The starting design was a 125-residue nanobody set against a helix-turn-helix protein from Pseudomonadota. Its CDR1 and nearby framework held the target's N-terminus, while CDR2 followed the loop beyond it. Aromatic framework residues rested on a helix, and CDR3 reached into a patch of positive charge.

Target sequence: MEYDKDEFDNVTIPFEVVKIKLEQNINSLGAWRIYRNLSQQEVAEKTGLSQSAISQAERKGNRPQKRTREKLAKIYGCTPEQLAV

Starting nanobody: QVQLQESGGGLVQAGGSLRLSCAASGRTSGILLVGWFRKAPGKEREFVAAILLGSGSTYYADSVKGRFAFSRDNAKNTVYLQMNSLKPEDTAVYYCVADQLEPIDSDSEKMEDYWGQGTQVTVSS

Predicted starting complex, target first:
């Protein structure tokens, strides 16, 4: 299996985030939110986005922009790269 | 997209060992994470183990920690799960899963997960 993205060479994430990500078929944004015990509405309030925008951003097939990952990384206390794996 | 094929399952006595393989074919680039789940009759599917291919970090469910270990052979596009000290409660169909980045166009990507078809592991008492 080939790994070809240099930006993730040193990225690690908590065990529970990996587990949620794979079990719930959501992307890392959703897995980190659940790991931090935050509702989508709480994150919407902290970001100025709607709850539906948060829900769409967390869908597995969606890959949010770096600016969105930077904003959420501050809220979740992680790095933008940890939100992109 | 990637295609995954598990192998290495079988029948083994309690205390024995097996090595599972998850071989990737098709599009094998952009794989960030490989995991193993298992499904036993009458039970919900259970997370077993995962590896982040970039850092090499490994993750194990408590029920298998210390008994199961990842290894990989990049030339064969394969990850392995070494299963030691097997118990009857390890009996299940084992599935590998991979998270893969797929380009949509020159400027955008999506991440999808893909599952193998499973390999049966049976541990007799």

All structures and outcomes here came from computational prediction, and none was measured in a lab. Residues are numbered sequentially along each chain, without an antibody numbering scheme. Each candidate was made from, and compared with, the template, meaning the best design up to that point.

The first candidate was L33I+L53W. In the binder, Leu33 of CDR1 lay against the target's Val18 and Leu22, and Leu53 of CDR2 against its Tyr3. The pair was predicted to bind more weakly and was dropped. Ile33 found the target's Lys21, Leu22 and Val85, but Trp53 had no lasting partner, and several contacts with the target's Met1 and Glu2 disappeared. The indole may have been too large to sit beside the N-terminus.

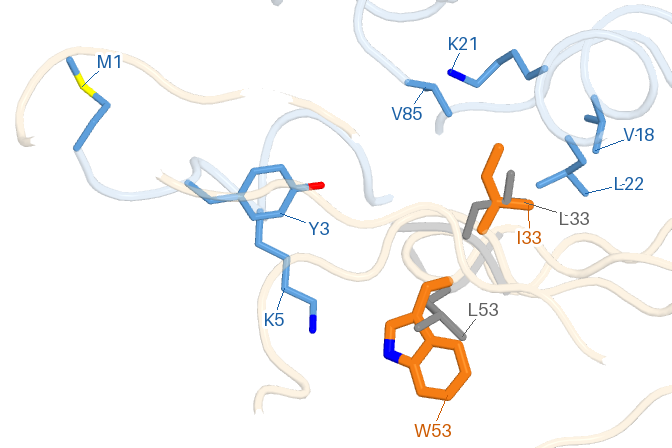
L33I+L53W near the target's Tyr3, Val18, Lys21, Leu22 and Val85, with old side chains in gray, new ones in orange and target residues in blue. Only one of the repeated predictions is pictured each time, with dashes for its possible hydrogen bonds; the text goes by what most predictions agree on, which may be fewer bonds.

L53R+M111E replaced the same leucine along with CDR3's Met111, which touched the target's Val85. It was inferior by the score, so the template stood. Glu111 formed salt bridges with the target's Lys21, Lys60 and Arg63, plus a backbone hydrogen bond with Gly61. Arg53, however, abandoned the target's Tyr3, and the hold on the N-terminus loosened again, which may have outweighed the new charge pairs.

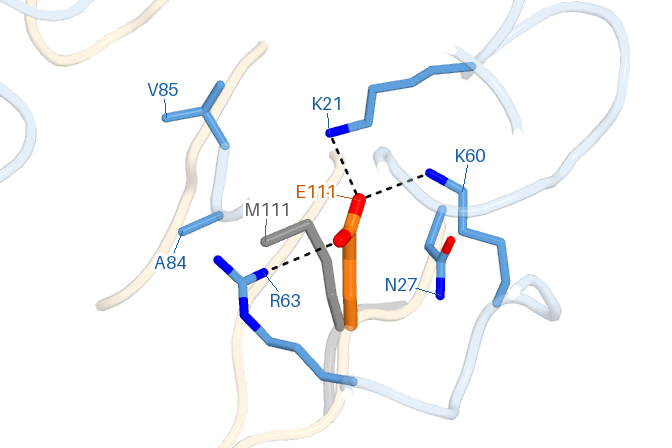
M111E beside the target's Lys21, Lys60, Arg63 and Val85.

S55Y+D113Y introduced tyrosines in CDR2 and CDR3. Ser55 had touched the target's Asn10 and hydrogen-bonded to its Val11 backbone, while Asp113 had rested against its Lys60. This candidate was expected to be a far weaker binder. Tyr55 lay on the target's Asn10 and Thr12 without the hydrogen bond. Tyr113 reached the target's Lys21, Leu22 and Lys60, but the binder's Asp99 lost its salt bridge to that last lysine. Either ring could have disturbed a site suited to a small polar group.

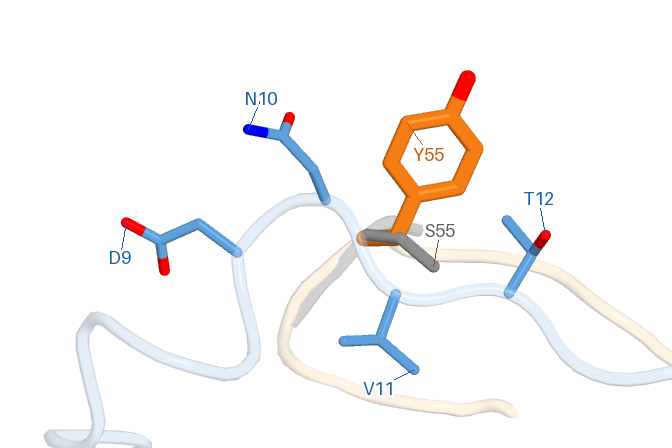
S55Y alongside the target's Asn10, Val11 and Thr12.

D99L+L101K changed two CDR3 residues: Asp99, salt-bridged to the target's Lys21 and Lys60, and Leu101, packed against its Lys5 and Arg63. The result was about level by the score, and the template was kept. Leu99 only grazed the target's Val18, and Lys101 made no consistent contact. The nanobody shifted, gaining hydrogen bonds from its framework to the target's Leu22 and Glu23, which perhaps made up for the losses.

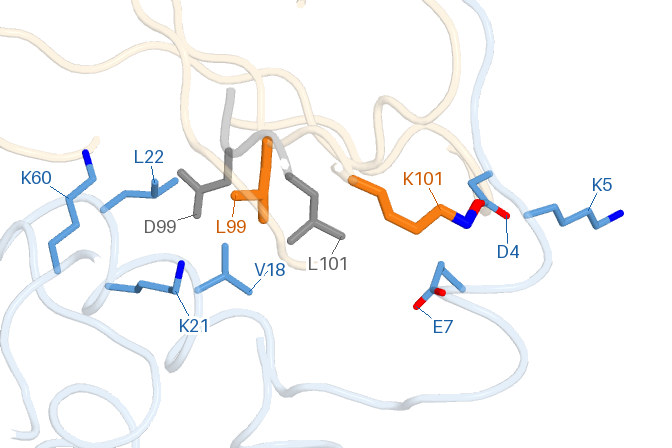
D99L+L101K with the target's Lys5, Val18, Lys21 and Lys60.

L33I+D113N revisited the leucine on the target's Val18 and Leu22 and the aspartate against its Lys60. It was predicted to bind more tightly and became the template. Ile33 packed against the target's Lys21 and Leu22, and Asn113 added a hydrogen bond to its Lys60. An amide of nearly the same size as aspartate plausibly fitted this polar spot well, though the edits could not be credited separately. Since L33I appeared here too, Trp53 looked the likelier problem in the first candidate.

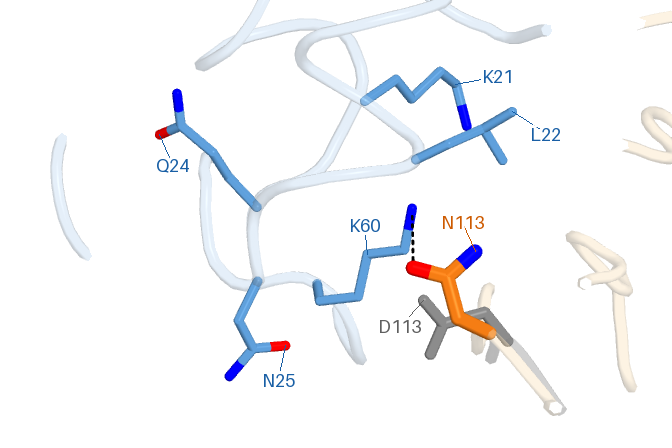
D113N near the target's Lys21, Leu22 and Lys60.

G30K+L32Y turned to CDR1, where the backbone of Gly30 hydrogen-bonded to the target's Asp4 and Leu32 nestled among its Tyr3, Phe8 and Val85. The prediction was for weaker binding, and neither edit was kept. Lys30 hardly met the target's Asp4, despite their opposite charges. Tyr32 retained the target's Tyr3 and bonded to its Asp6, but left Phe8 and Val85. Losing either glycine's flexibility or leucine's nonpolar fit could explain the result.

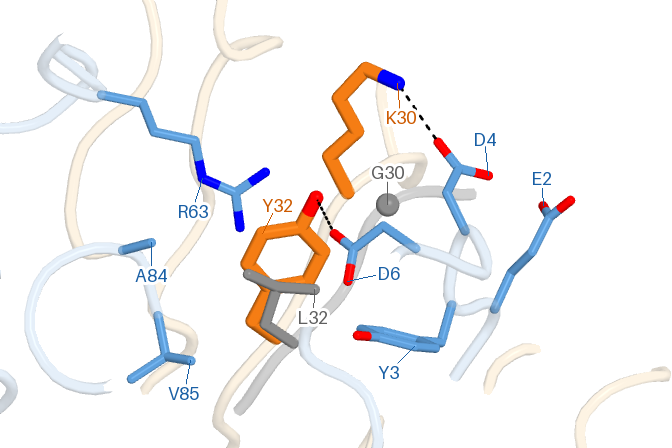
G30K+L32Y among the target's Tyr3, Asp4, Asp6 and Val85.

I33V+N113I altered both recently adopted residues, the isoleucine on the target's Lys21 and Leu22 and the asparagine bonded to its Lys60. By the score it was far inferior. Valine, one carbon shorter, only brushed the target's Val18, Leu22 and Val85. Ile113 touched the target's Leu22, Asn25 and Lys60 but had no polar side chain to offer, and the binder's Asp99 again parted from that lysine. Thinner packing and a missing hydrogen bond may both have contributed.

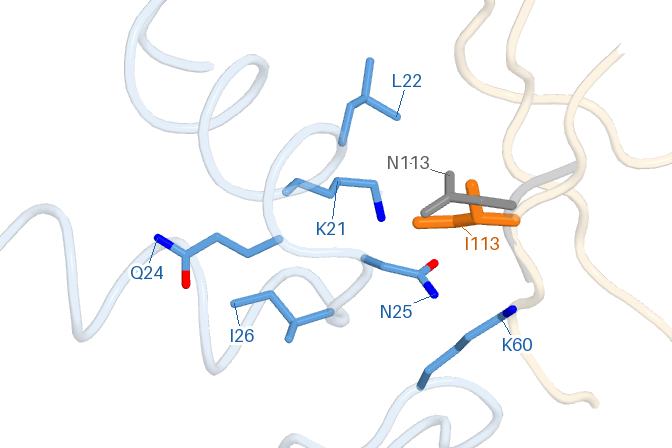
N113I next to the target's Leu22, Asn25 and Lys60.

In CDR2, L52R+G54V replaced a leucine that now lay on the target's Thr12 and a glycine that skimmed its Tyr3, Phe8 and Asp9. The candidate was predicted to bind much more weakly. Arg52 bonded to the target's Phe8 backbone and touched Ile13, while Val54 met Asp9. Meanwhile the binder's Leu32 came off the target's Phe8, and contacts with Met1 and Glu2 were lost. Extra bulk in CDR2 may have displaced neighboring CDR1.

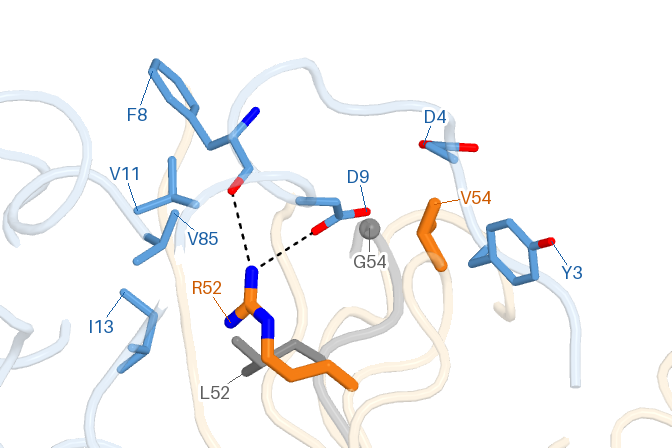
L52R+G54V near the target's Phe8, Asp9 and Ile13.

L101I+E112Q made conservative swaps in CDR3, where Leu101 contacted the target's Lys5 and Arg63 and Glu112 sat at the fringe of its Lys60 and Gly61. Predicted binding was essentially unchanged, and so was the template. Ile101 kept only the target's Arg63, Gln112 remained peripheral, and the binder's Glu109 lost its salt bridge to the target's Lys5. The contacts with that lysine seemed to matter little.

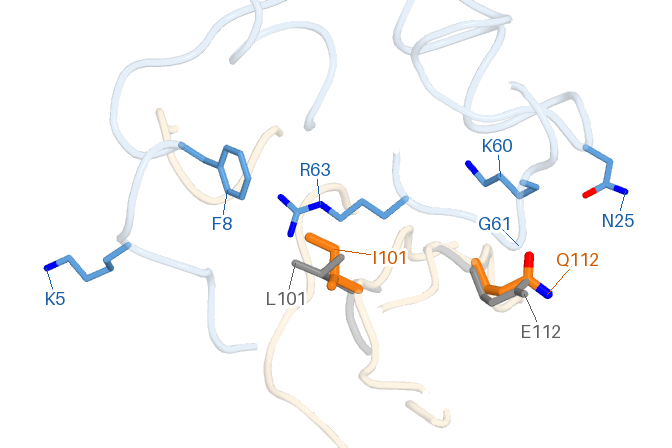
L101I+E112Q with the target's Lys5, Lys60, Gly61 and Arg63.

The single edit D99G removed the side chain that paired with the target's Lys21 and Lys60. It was expected to be a much weaker binder. Gly99 held no contact, and the binder's Asn113 stopped packing against the target's Lys60, although Glu112 picked up a salt bridge there. Lost charge may not have been the whole cause, since the earlier Leu99 candidate had held level in a shifted pose. Glycine may also have left a gap or made CDR3 too flexible.

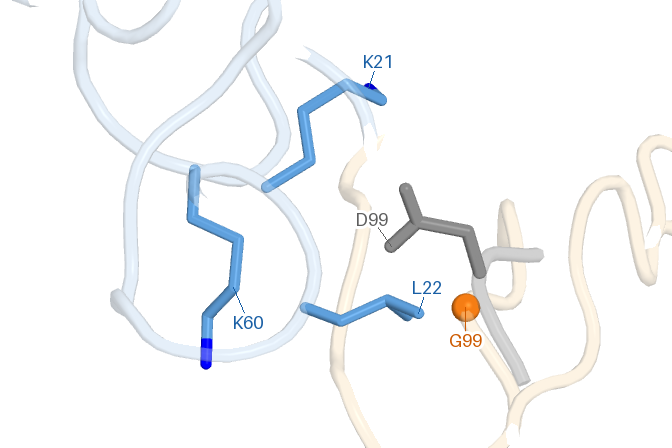
D99G opposite the target's Lys21, Leu22 and Lys60.

V34I+L53Y enlarged the binder's Val34, which touched the target's Met1, and Leu53, which touched its Tyr3. It proved inferior by the score. Ile34 kept its partner and Tyr53 reached both target residues, yet the binder's Cys22 lost the methionine and Leu32 lost the tyrosine. The larger side chains may simply have displaced their neighbors in an already full site.

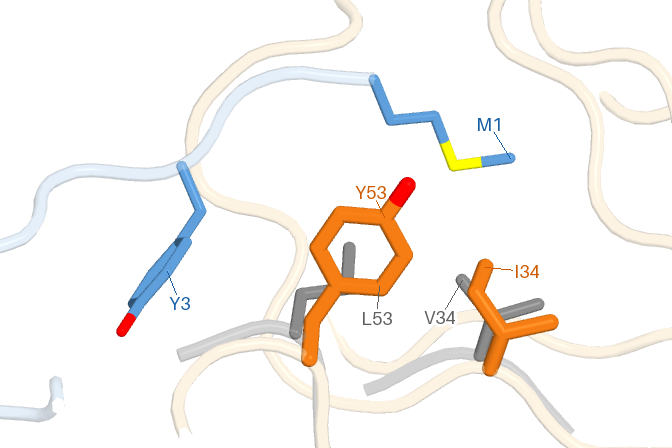
V34I+L53Y around the target's Met1 and Tyr3.

S57D+M111E added two negative charges. Ser57 in CDR2 had only grazed the target's Thr12, and in this template Met111 was just loosely near its Lys60, Gly61, Arg63, Ala84 and Val85. Tighter binding was predicted, and both edits were carried forward. Asp57 stayed at the margin, whereas Glu111 formed salt bridges with the target's Lys21 and Arg63, packed on Lys60 and made a backbone hydrogen bond with Gly61. Those contacts suggested that a polar residue at 111 drove the gain, although it was not tested alone. They also cast further suspicion on Arg53, its earlier companion.

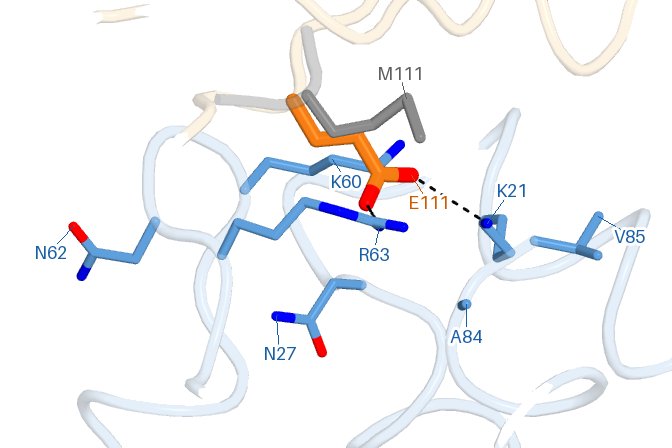
M111E among the target's Lys21, Lys60 and Arg63.

N113W replaced an asparagine that by now hydrogen-bonded to the target's Lys60 and to the backbone of its Lys21 and Leu22. On its own, this edit made the candidate far inferior by the score. Trp113 packed against all three and the target's Ile26, but those hydrogen bonds vanished, and the binder's Val97 left the target's Leu22. Together with the tyrosine and isoleucine candidates, this suggested that added surface here could not replace a compact polar group.

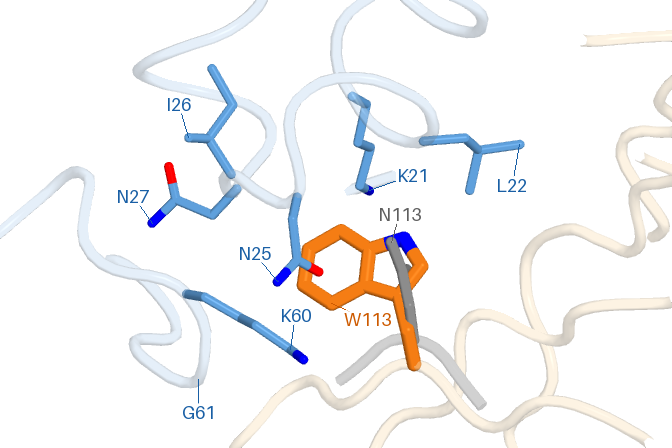
N113W against the target's Lys21, Leu22, Ile26 and Lys60.

S29H+K110S changed two peripheral residues, Ser29 near the target's Glu2 and Lys110 near its Gly61 and Arg63. The pair was expected to be a weaker binder and was set aside. His29 found no stable partner, while Ser110 settled against the target's Gly61. The contacts offered no clear explanation.

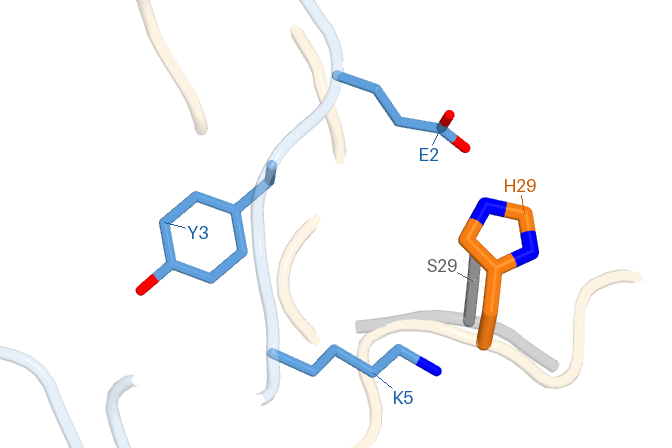
S29H near the target's Glu2, Tyr3 and Lys5.

E111Q neutralized the glutamate that paired with the target's Lys21 and Arg63 and lay along its Lys60 and Gly61. This candidate was superior by the score and took over as the template. Gln111 kept the backbone bond with the target's Gly61 and hydrogen-bonded to Arg63. Elsewhere, the binder's Leu32 regained the target's Tyr3, Asn77 made a backbone-to-backbone bond with Met1, and Ile33 moved from Val18 and Lys21 to Val85. The salt bridges were evidently dispensable. With the binder's Asp99 and Glu109 already serving this basic patch, an amide may have supplied hydrogen bonding without crowding in more negative charge.

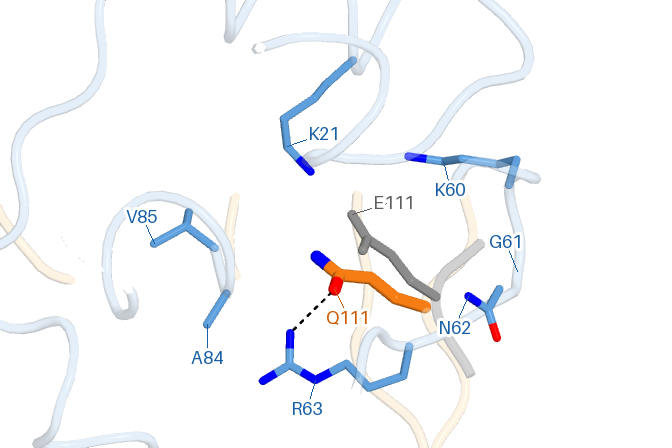
E111Q beside the target's Lys21, Gly61 and Arg63.

D57T+D99W removed two aspartates, one at the edge of the target's Val11 and Thr12, the other now salt-bridged only to its Lys21. Binding was predicted to be far weaker. Thr57 touched the target's Thr12, and Trp99 spread across its Lys21, Asn25, Ile26 and Asn27. The binder's Ile33 and Asn77 lost their recently gained contacts. Trading a charge pair for a bulky ring was the likelier cause, though the threonine could not be excluded.

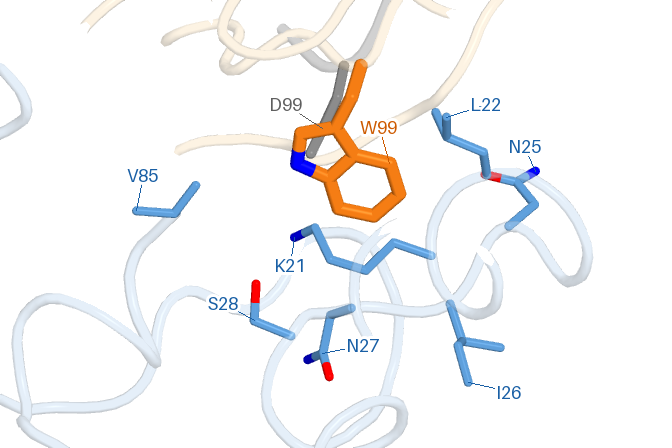
D99W by the target's Lys21, Asn25, Ile26 and Asn27.

D99R+L101F changed the same partner of the target's Lys21, together with the leucine on its Lys5 and Arg63. A much weaker binder was expected, and the template stayed. Arg99 hydrogen-bonded to the target's Asn25 and Ile26 backbone but brought a positive charge close to Lys21. Phe101 moved to the target's Asp4, and the binder's Leu32 and Ile33 both lost the target's Val85. Charge repulsion probably contributed, perhaps compounded by the bulk of both residues.

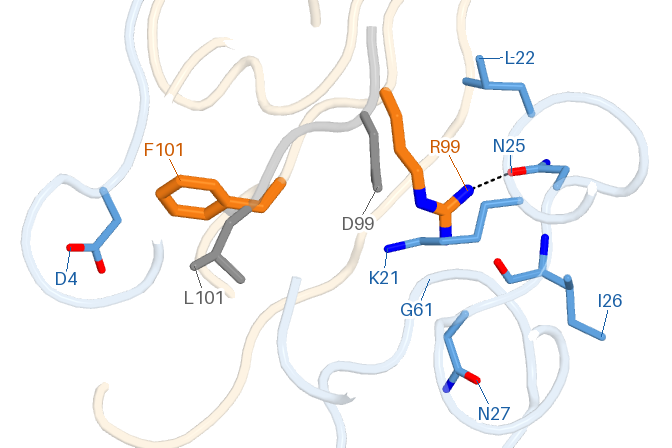
D99R+L101F near the target's Asp4, Lys21, Asn25 and Ile26.

The best design overall was therefore the E111Q candidate, which differed from the start by L33I+S57D+M111Q+D113N. It was predicted to bind far more tightly than the starting nanobody, and its interface was modelled with confidence.

Final nanobody: QVQLQESGGGLVQAGGSLRLSCAASGRTSGILIVGWFRKAPGKEREFVAAILLGSGDTYYADSVKGRFAFSRDNAKNTVYLQMNSLKPEDTAVYYCVADQLEPIDSDSEKQENYWGQGTQVTVSS

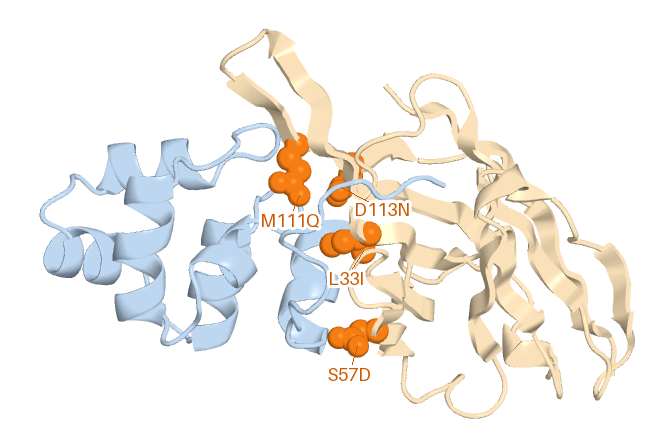
The whole final complex, with the target in pale blue, the binder in pale orange and the side chains that differ from the start as orange spheres.

For this target, the predictions favored a closely fitted, largely aliphatic grip on the N-terminus. The binder's Leu4, Cys22, Ala24, Ile31, Val34, Leu53 and Val79 surrounded the target's Met1, while Thr28, Ile31 and Asn77 made backbone bonds to Met1 and Glu2. Leucines at 32 and 53 covered the target's Tyr3, and candidates that put aromatic or charged residues there, always alongside another edit, fared worse. The target's helix from Phe15 to Glu23 was served by the binder's Phe37, Phe47 and Tyr59, which were never varied, and by Ile33 and Val97 on the target's Leu22.

At the target's basic patch of Lys21, Lys60 and Arg63, the predictions favored a mix of acids and neutral amides: aspartate at binder position 99, the untouched Glu109, glutamine at 111 and asparagine at 113. They argued against large or nonpolar side chains at 113, against glycine, tryptophan or arginine at 99, and against added bulk in CDR2. Across the interface, modelled binding tended to benefit from side chains that fitted without disturbing their neighbors, even when a larger or charged one offered more contacts.